Nanobody design against CynR

The target is the HTH-type transcriptional regulator CynR from Silicimonas sp., possibly a single domain of it.

Target sequence: MNPLTMKHLRYFEALARLGHFGRAAEDCAITQPALSMQIRELEEIVGAPLVERAARQIRLTALGEDFAARARDPARGRRAG

Starting nanobody (VHH), numbered sequentially along the chain: EVQLVESGGGLVQPGGSLRLSCVGSGRSIGDYYMGWYRQAPGQEPEFLARILLPDLSLYADSVKGRFTISRDLAKSTVYLQMDYLKPEDTAVYYCNAIDKRRPGTAWGQGTQVTVSS

Predicted complex (target, then binder):
């Protein structure tokens, strides 16, 4: 398992903002499987789900919403990374 | 590997406070993402809190604003300050450590918290 990185924060922020794995992967200039793997790594680091995958469009868990808000602050994100 | 021992549980009245401690040994707790879970009888384990970075901690909605995770690296201890306790907070509380660099998770044996009139 890799430690928490700014890449995890950036990719999760993009997923939260765009609401779709494919669009978020395109925005981040990576493949959708690579994005999905990075999000799974992040969930392993946190120890709880951040994303609910039951619907076609992505829904965040309550924990995912809180994390997304924290990841959007560039100063806080830089200090967090 | 790290060994974790929780303490500080007990019986408390609704509205009261408790501070749980989790002492780690064997390896530095700084090598781990430290967190807390709880489990009530017949329920699935519930994530409560995780320290990701010194200034970034996450909390489950059920405890946000009432519970605070912190750590003291010099004492090799992680804390869970629990305020405004409710009967619904009654559970066994577990300290948890997720290795930052390799697959591996450590759990304590748990400490019982009972919130009752």

All structures here are computed models of the nanobody with its target, so every binding outcome is a prediction and not a measurement.

1. L56→Q and L58→I, both in CDR2, are together predicted to impair binding. In the starting design, the first reference, L56 rests against target R70, while L58 sits among target V46, L63 and F67. The variant has no reliable placement on the target. A more polar residue at 56 or earlier branching at 58 could disturb this largely nonpolar contact, and the starting design is kept.

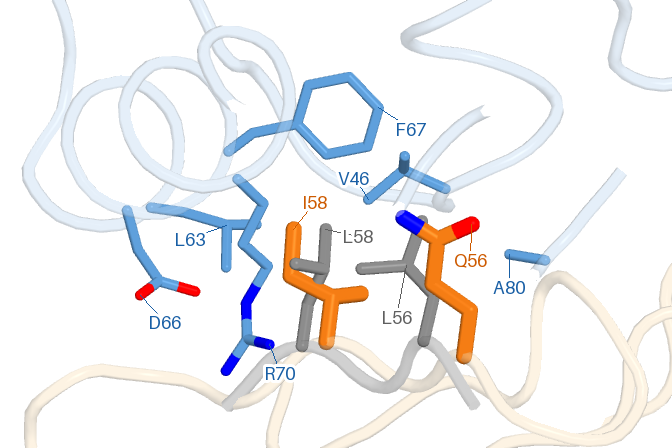
L56→Q and L58→I near target V46, L63, F67 and R70, with old side chains in gray, new ones in orange and target residues in blue. Dashes in these pictures mark polar contacts in a single prediction; the text counts only contacts that most of the models share.

2. Pairing Y33→W in CDR1 with R101→K in CDR3 is predicted to impair binding severely. The binder's Y33 hydrogen-bonds to the backbone of target L4 and lies against target L4 and I45, whereas R101 only grazes target M1. No dependable complex emerges. Tryptophan is bulkier and lacks the tyrosine hydroxyl, making it the likelier cause, though the mutations are not separated.

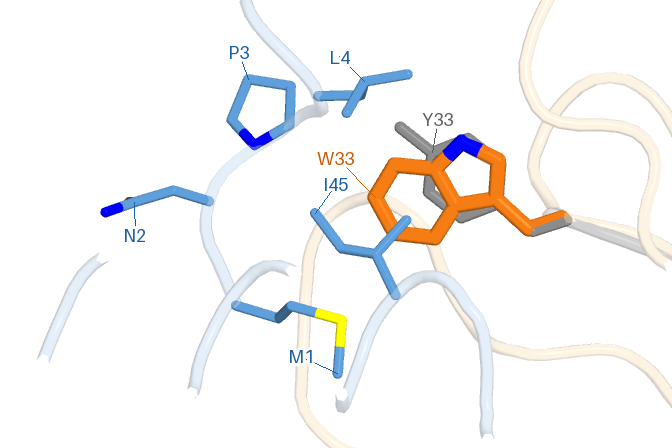
Y33→W beside target M1, P3, L4 and I45.

3. L52→Y with L58→Q, both in CDR2, is predicted to impair binding heavily. The reference's L52 meets target I45, V46 and F67, sharing the last two with L58, so these leucines cover one hydrophobic patch. The model cannot place the variant with confidence. A larger ring and a polar amide plausibly suit that patch less well.

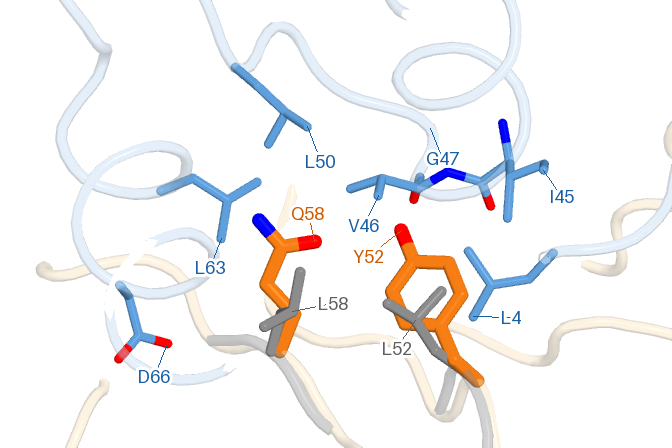
L52→Y and L58→Q, with the variant laid onto the reference pose, near target I45, V46 and L63.

4. L58→Y in CDR2 and R102→Y in CDR3 are predicted to impair binding by a wide margin. R102 hardly reaches target M1, so the main contact at stake is again that of L58 with target V46, L63 and F67. The variant's position is uncertain, but tyrosine may be too large for the space leucine fills.

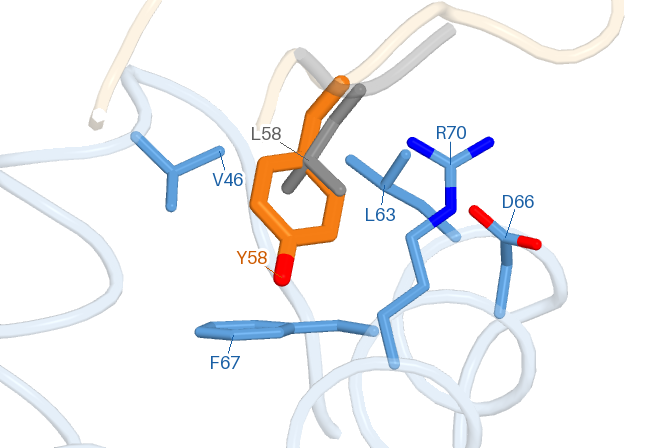
L58→Y among target V46, L63, D66 and F67.

5. Y59→V in CDR2 with I98→K in CDR3 is predicted to improve binding. I98 lies against target M1, while the longer K98 hydrogen-bonds to the backbone of target E44, a natural partner for its ammonium group. Position 59 stays peripheral, brushing target L63. The binder's Y33 also gains contact with target M1, and its framework F47 with target V46. The lysine offers the clearer explanation, without being isolated, and both mutations enter the new reference.

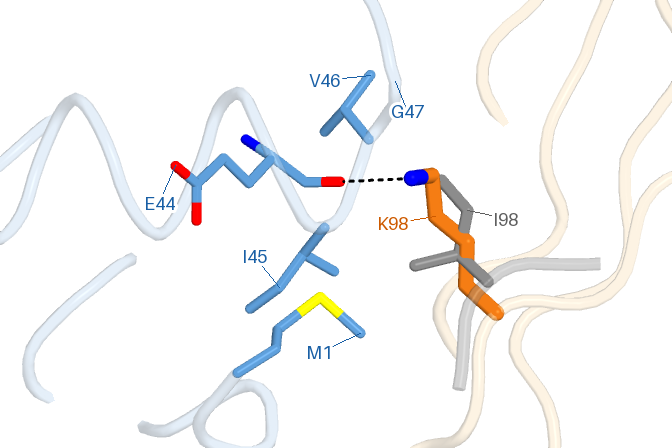
I98→K near target M1, E44 and I45.

6. Y33→W in CDR1 with L56→K in CDR2 is predicted to impair binding sharply. In this reference, Y33 contacts target M1, L4 and I45 and keeps its backbone hydrogen bond, while L56 lies against target R70 and R76. The variant finds no trustworthy binding position. Besides altering the tyrosine site, it puts a positive charge where two target arginines could repel it.

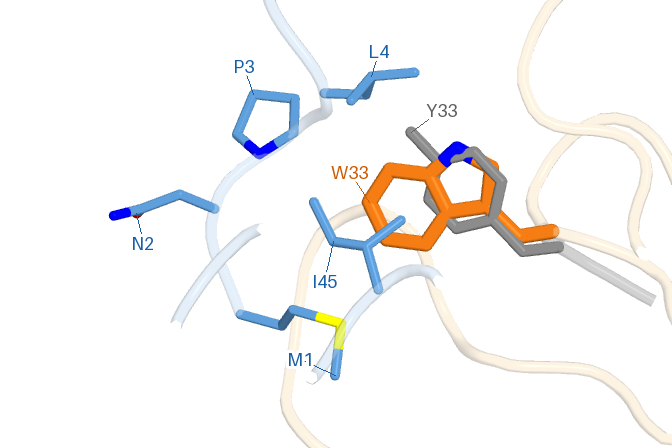
Y33→W next to target M1, P3, L4 and I45.

7. R50→K in CDR2 and R102→F in CDR3 are predicted to impair binding. K50 keeps the arginine's hydrogen bond to the backbone of target V46 and adds one to target I45, while F102 has no steady partner. The binder's K98 now leans on target E44 and I45 but loses its hydrogen bond, and its F47 leaves target V46. These losses may outweigh the local gain, and the round 5 reference stands.

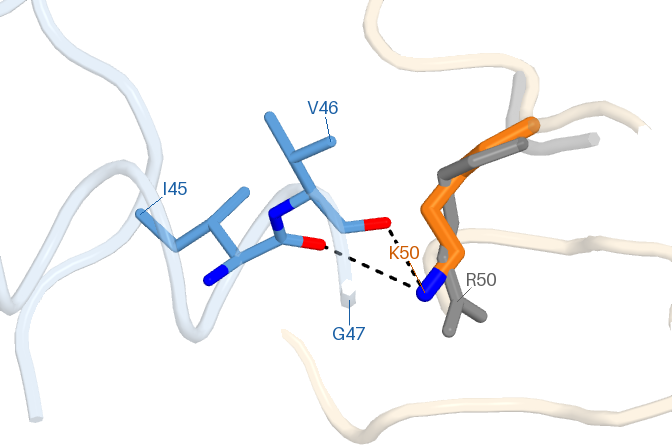
R50→K alongside target I45, V46 and G47.

8. With Y33→W in CDR1 and S57→L in CDR2, the design is predicted to impair binding relative to the reference. W33 contacts target M1, L4 and I45, as tyrosine does, and adds P3, but the hydrogen bond to the target L4 backbone is gone. L57, like the serine, only skims the surface near target R70. With tryptophan common to three losing variants, extra nonpolar contact seems a poor trade for that bond.

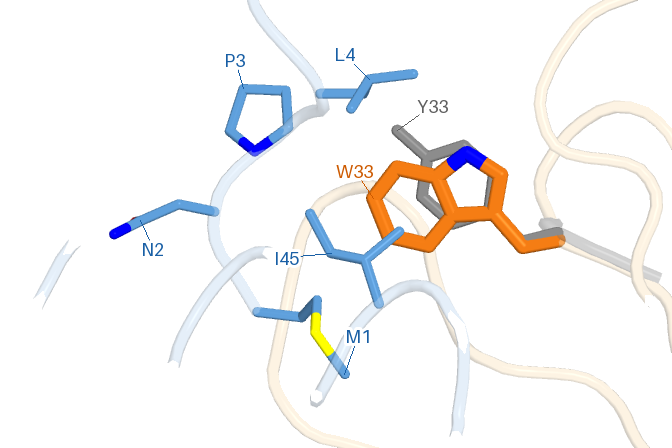
Y33→W against target M1, P3, L4 and I45.

9. The CDR2 pair L56→F and L58→E is predicted to impair binding greatly. L56 lies by target R70 and R76, and L58 by target V46, L63 and F67, but the variant yields no credible complex to compare. Burying a carboxylate against hydrophobic residues is generally costly, which casts suspicion on E58.

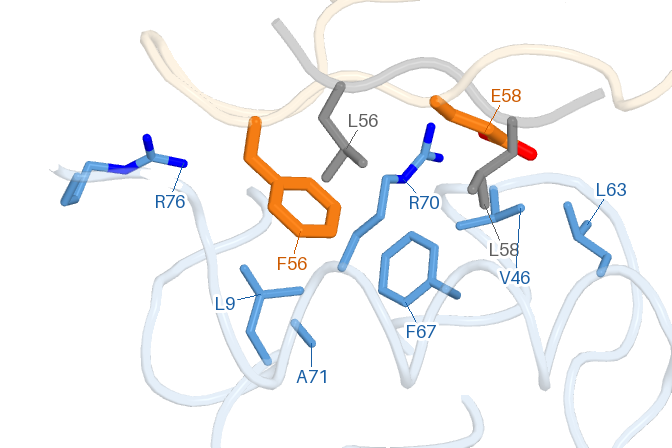
L56→F and L58→E near target V46, L63, F67, R70 and R76.

10. L56→F in CDR2 with R101→G in CDR3 is predicted to improve binding. F56 keeps target R70 and exchanges R76 for F67, and an aromatic ring suits both an arginine and another ring. G101 remains marginal at target M1. The binder's D55 gains a salt bridge with target R70, its L58 shifts from target L63 toward D66, and its Y33 loses target M1. Both mutations join the reference, and the result suggests that E58 was the problem in round 9.

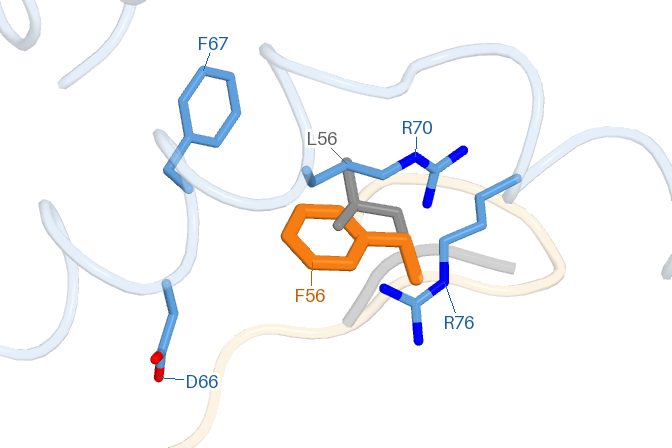
L56→F among target D66, F67, R70 and R76.

11. A large impairment of binding is predicted for Y33→V in CDR1 combined with K98→Q in CDR3. In the reference, Y33 and K98 hydrogen-bond to the backbones of target L4 and E44 respectively, and both touch target I45. The variant cannot be positioned reliably. Valine has no side-chain hydrogen-bonding group and glutamine has no charge, so both anchors may suffer.

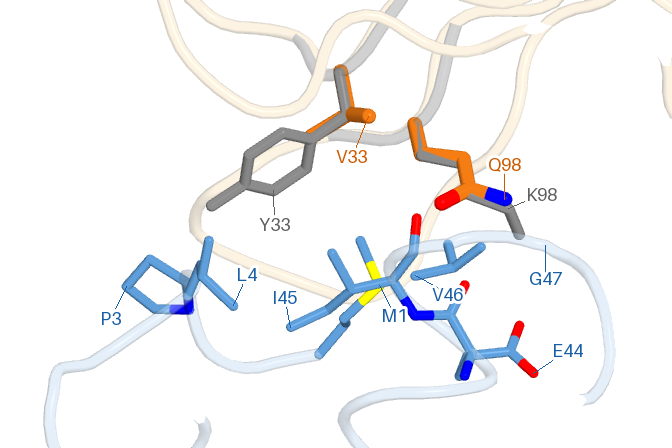
Y33→V and K98→Q, with the variant laid onto the reference pose, near target L4, E44 and I45.

12. F56→I and L58→I in CDR2 are predicted to impair binding markedly. I56 loses the ring's contact with target F67 and only brushes target L9 and R70, and the salt bridge from binder D55 to target R70 disappears. I58 still reaches target V46 and F67, with L63 in place of D66. The visible damage centres on 56, although I58 also featured in the round 1 loss.

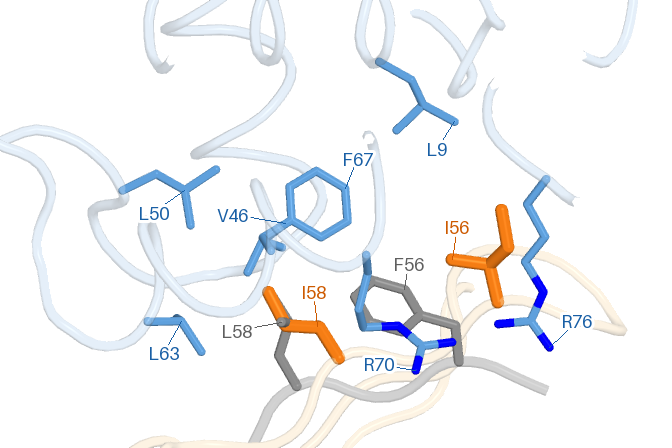
F56→I and L58→I near target V46, L63, F67 and R70.

13. R50→K with F56→Y, both in CDR2, is predicted to impair binding severely. R50 hydrogen-bonds to the backbone of target V46, and F56 sits against target F67 and R70. Conservative as both mutations look, the model settles on no convincing arrangement. Losing the guanidinium group or accommodating an added hydroxyl could be responsible, but the contacts cannot say which.

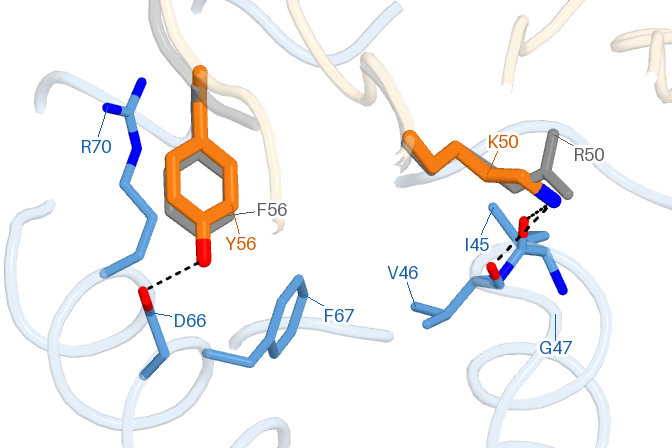
R50→K and F56→Y near target I45, V46, F67 and R70.

14. Y33→I in CDR1 plus V59→I in CDR2 is predicted to impair binding strongly. I33 gives up both the hydrogen bond and the nonpolar contact with target L4, and scarcely reaches target I45. I59 stays on the fringe by target L63. The binder's F56 and L58 pick up target L4 and L63 respectively, but its D55 parts from target R70. Hydrophobicity alone appears insufficient at 33.

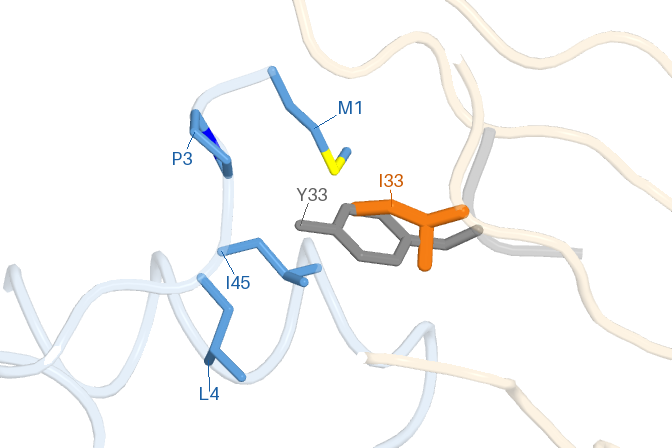
Y33→I beside target M1, P3, L4 and I45.

15. For Y33→M in CDR1 together with F56→D in CDR2, the prediction is that binding is greatly impaired. The variant removes the rings facing target L4 and I45 on one side and target F67 and R70 on the other, and has no dependable placement. Methionine cannot donate the tyrosine's hydrogen bond, and aspartate, though opposite in charge to target R70, offers little to target F67.

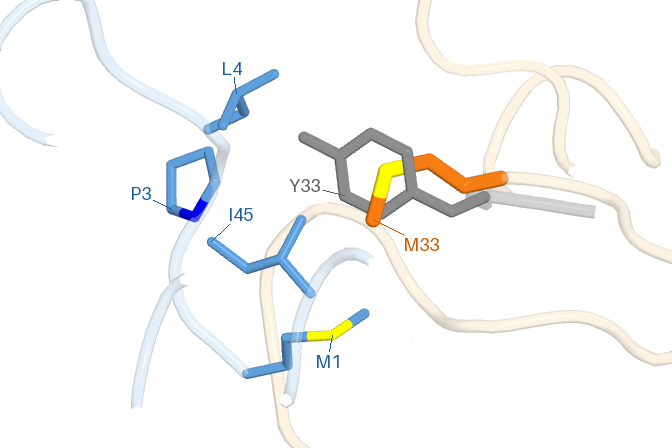
Y33→M near target M1, P3, L4 and I45.

16. L53→Y and L58→V in CDR2 are predicted to impair binding substantially. Y53 touches target L4 just as leucine does, but the shorter V58 keeps only target F67, losing V46 and D66. Binder L52 gains target L4 and the binder S57 backbone hydrogen-bonds to target R70, while the salt bridge from binder D55 is lost. Valine probably leaves the hydrophobic patch underfilled.

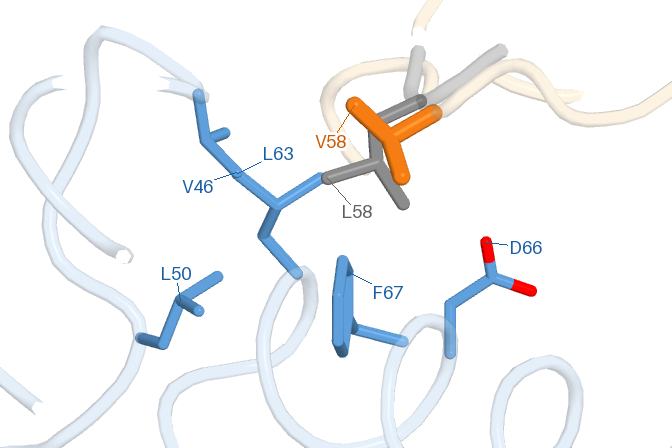
L58→V among target V46, L63, D66 and F67.

17. F56→L and V59→Y, which restore two starting CDR2 residues, are predicted to impair binding. L56 returns to target R70 and R76, abandoning F67, and Y59 is as peripheral as the valine. The binder's L58 moves back from target D66 to L63, and its D55 loses target R70. This undoes the CDR2 rearrangement of round 10 even with G101 present, suggesting that F56 supports it.

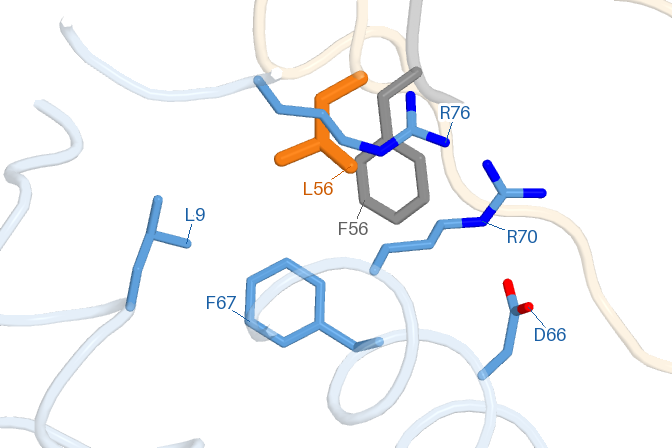
F56→L near target D66, F67, R70 and R76.

18. L53→D in CDR2 with K100→L in CDR3 is predicted to impair binding. L53 lies against target L4, whereas D53 makes no lasting contact, as might be expected of a short acid facing a leucine. Position 100 stays marginal near target M1. Binder R102 gains a backbone hydrogen bond with target M1, but binder L52 loses target V46 and binder D55 loses target R70. The round 10 reference is kept.

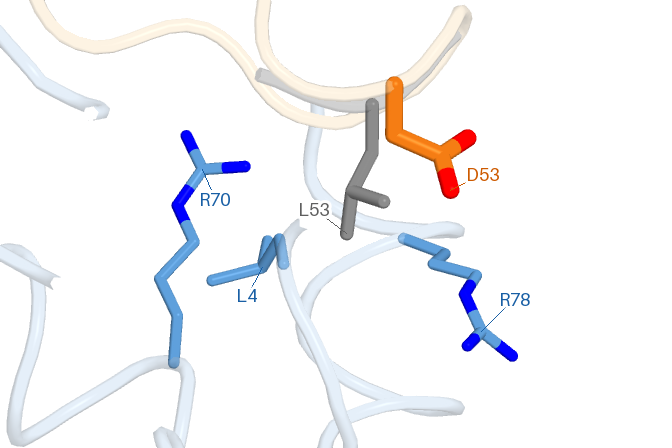
L53→D near target L4, R70 and R78.

19. L53→M in CDR2 and D99→G in CDR3 are predicted to improve binding. The long, flexible M53 keeps target L4 and extends to target L9 and R70. G99 touches target M1 as lightly as the aspartate does, but binder G101 and R102 now form backbone-to-backbone hydrogen bonds with that residue. Glycine may let the loop settle there, although the share of each mutation is unknown. Both are carried forward.

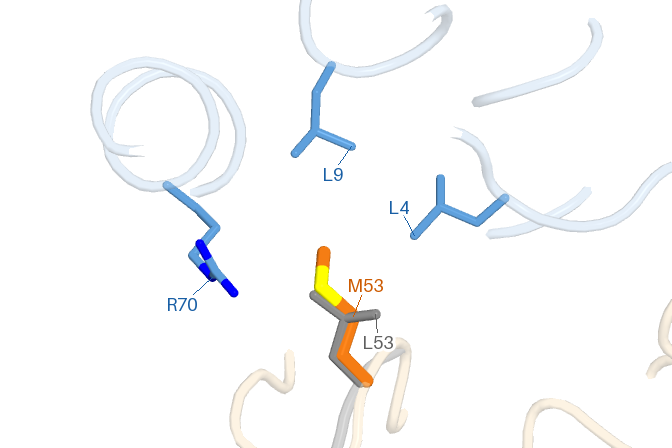
L53→M among target L4, L9 and R70.

The round 19 design is the best overall. It carries L53→M, L56→F, Y59→V, I98→K, D99→G and R101→G, has a confidently modelled interface, and is predicted to bind far better than the starting nanobody.

Final sequence: EVQLVESGGGLVQPGGSLRLSCVGSGRSIGDYYMGWYRQAPGQEPEFLARILMPDFSLVADSVKGRFTISRDLAKSTVYLQMDYLKPEDTAVYYCNAKGKGRPGTAWGQGTQVTVSS

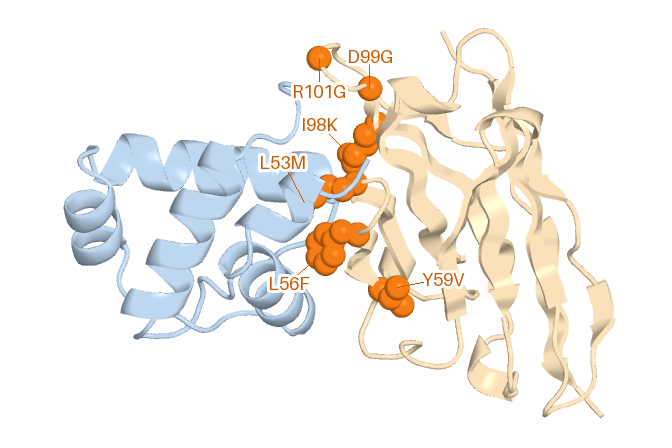
The whole final complex, with the target pale blue, the binder pale orange and the side chains that differ from the start as orange spheres.

The predictions favor a binder that covers the target's nonpolar surface and hydrogen-bonds to its exposed backbone, though paired mutations make each single-position preference an inference. Binder L52 and L58 cover target V46 and F67, with framework F47 reaching target V46, A48 and L63. Position 58 appears to need leucine's shape, since every variant with I, V, Y, Q or E there fares worse. Phenylalanine at 56 suits target F67 and R70, and methionine at 53 links target L4, L9 and R70.

For backbone bonds, the models favor binder Y33 to target L4, Y37 to target G47, R50 to target I45 and V46, and K98 to target E44. A glycine-containing CDR3 adds main-chain bonds to target M1. Salt bridges join binder D55 to target R70 and binder K64 to target D66, and the first is missing from every losing variant with a usable model after round 10.

On this evidence, avoid replacing binder Y33, even with tryptophan, exchanging R50 for lysine, putting charged or polar side chains at 53, 56 or 58, and accepting new contacts at the expense of these hydrogen bonds and salt bridges.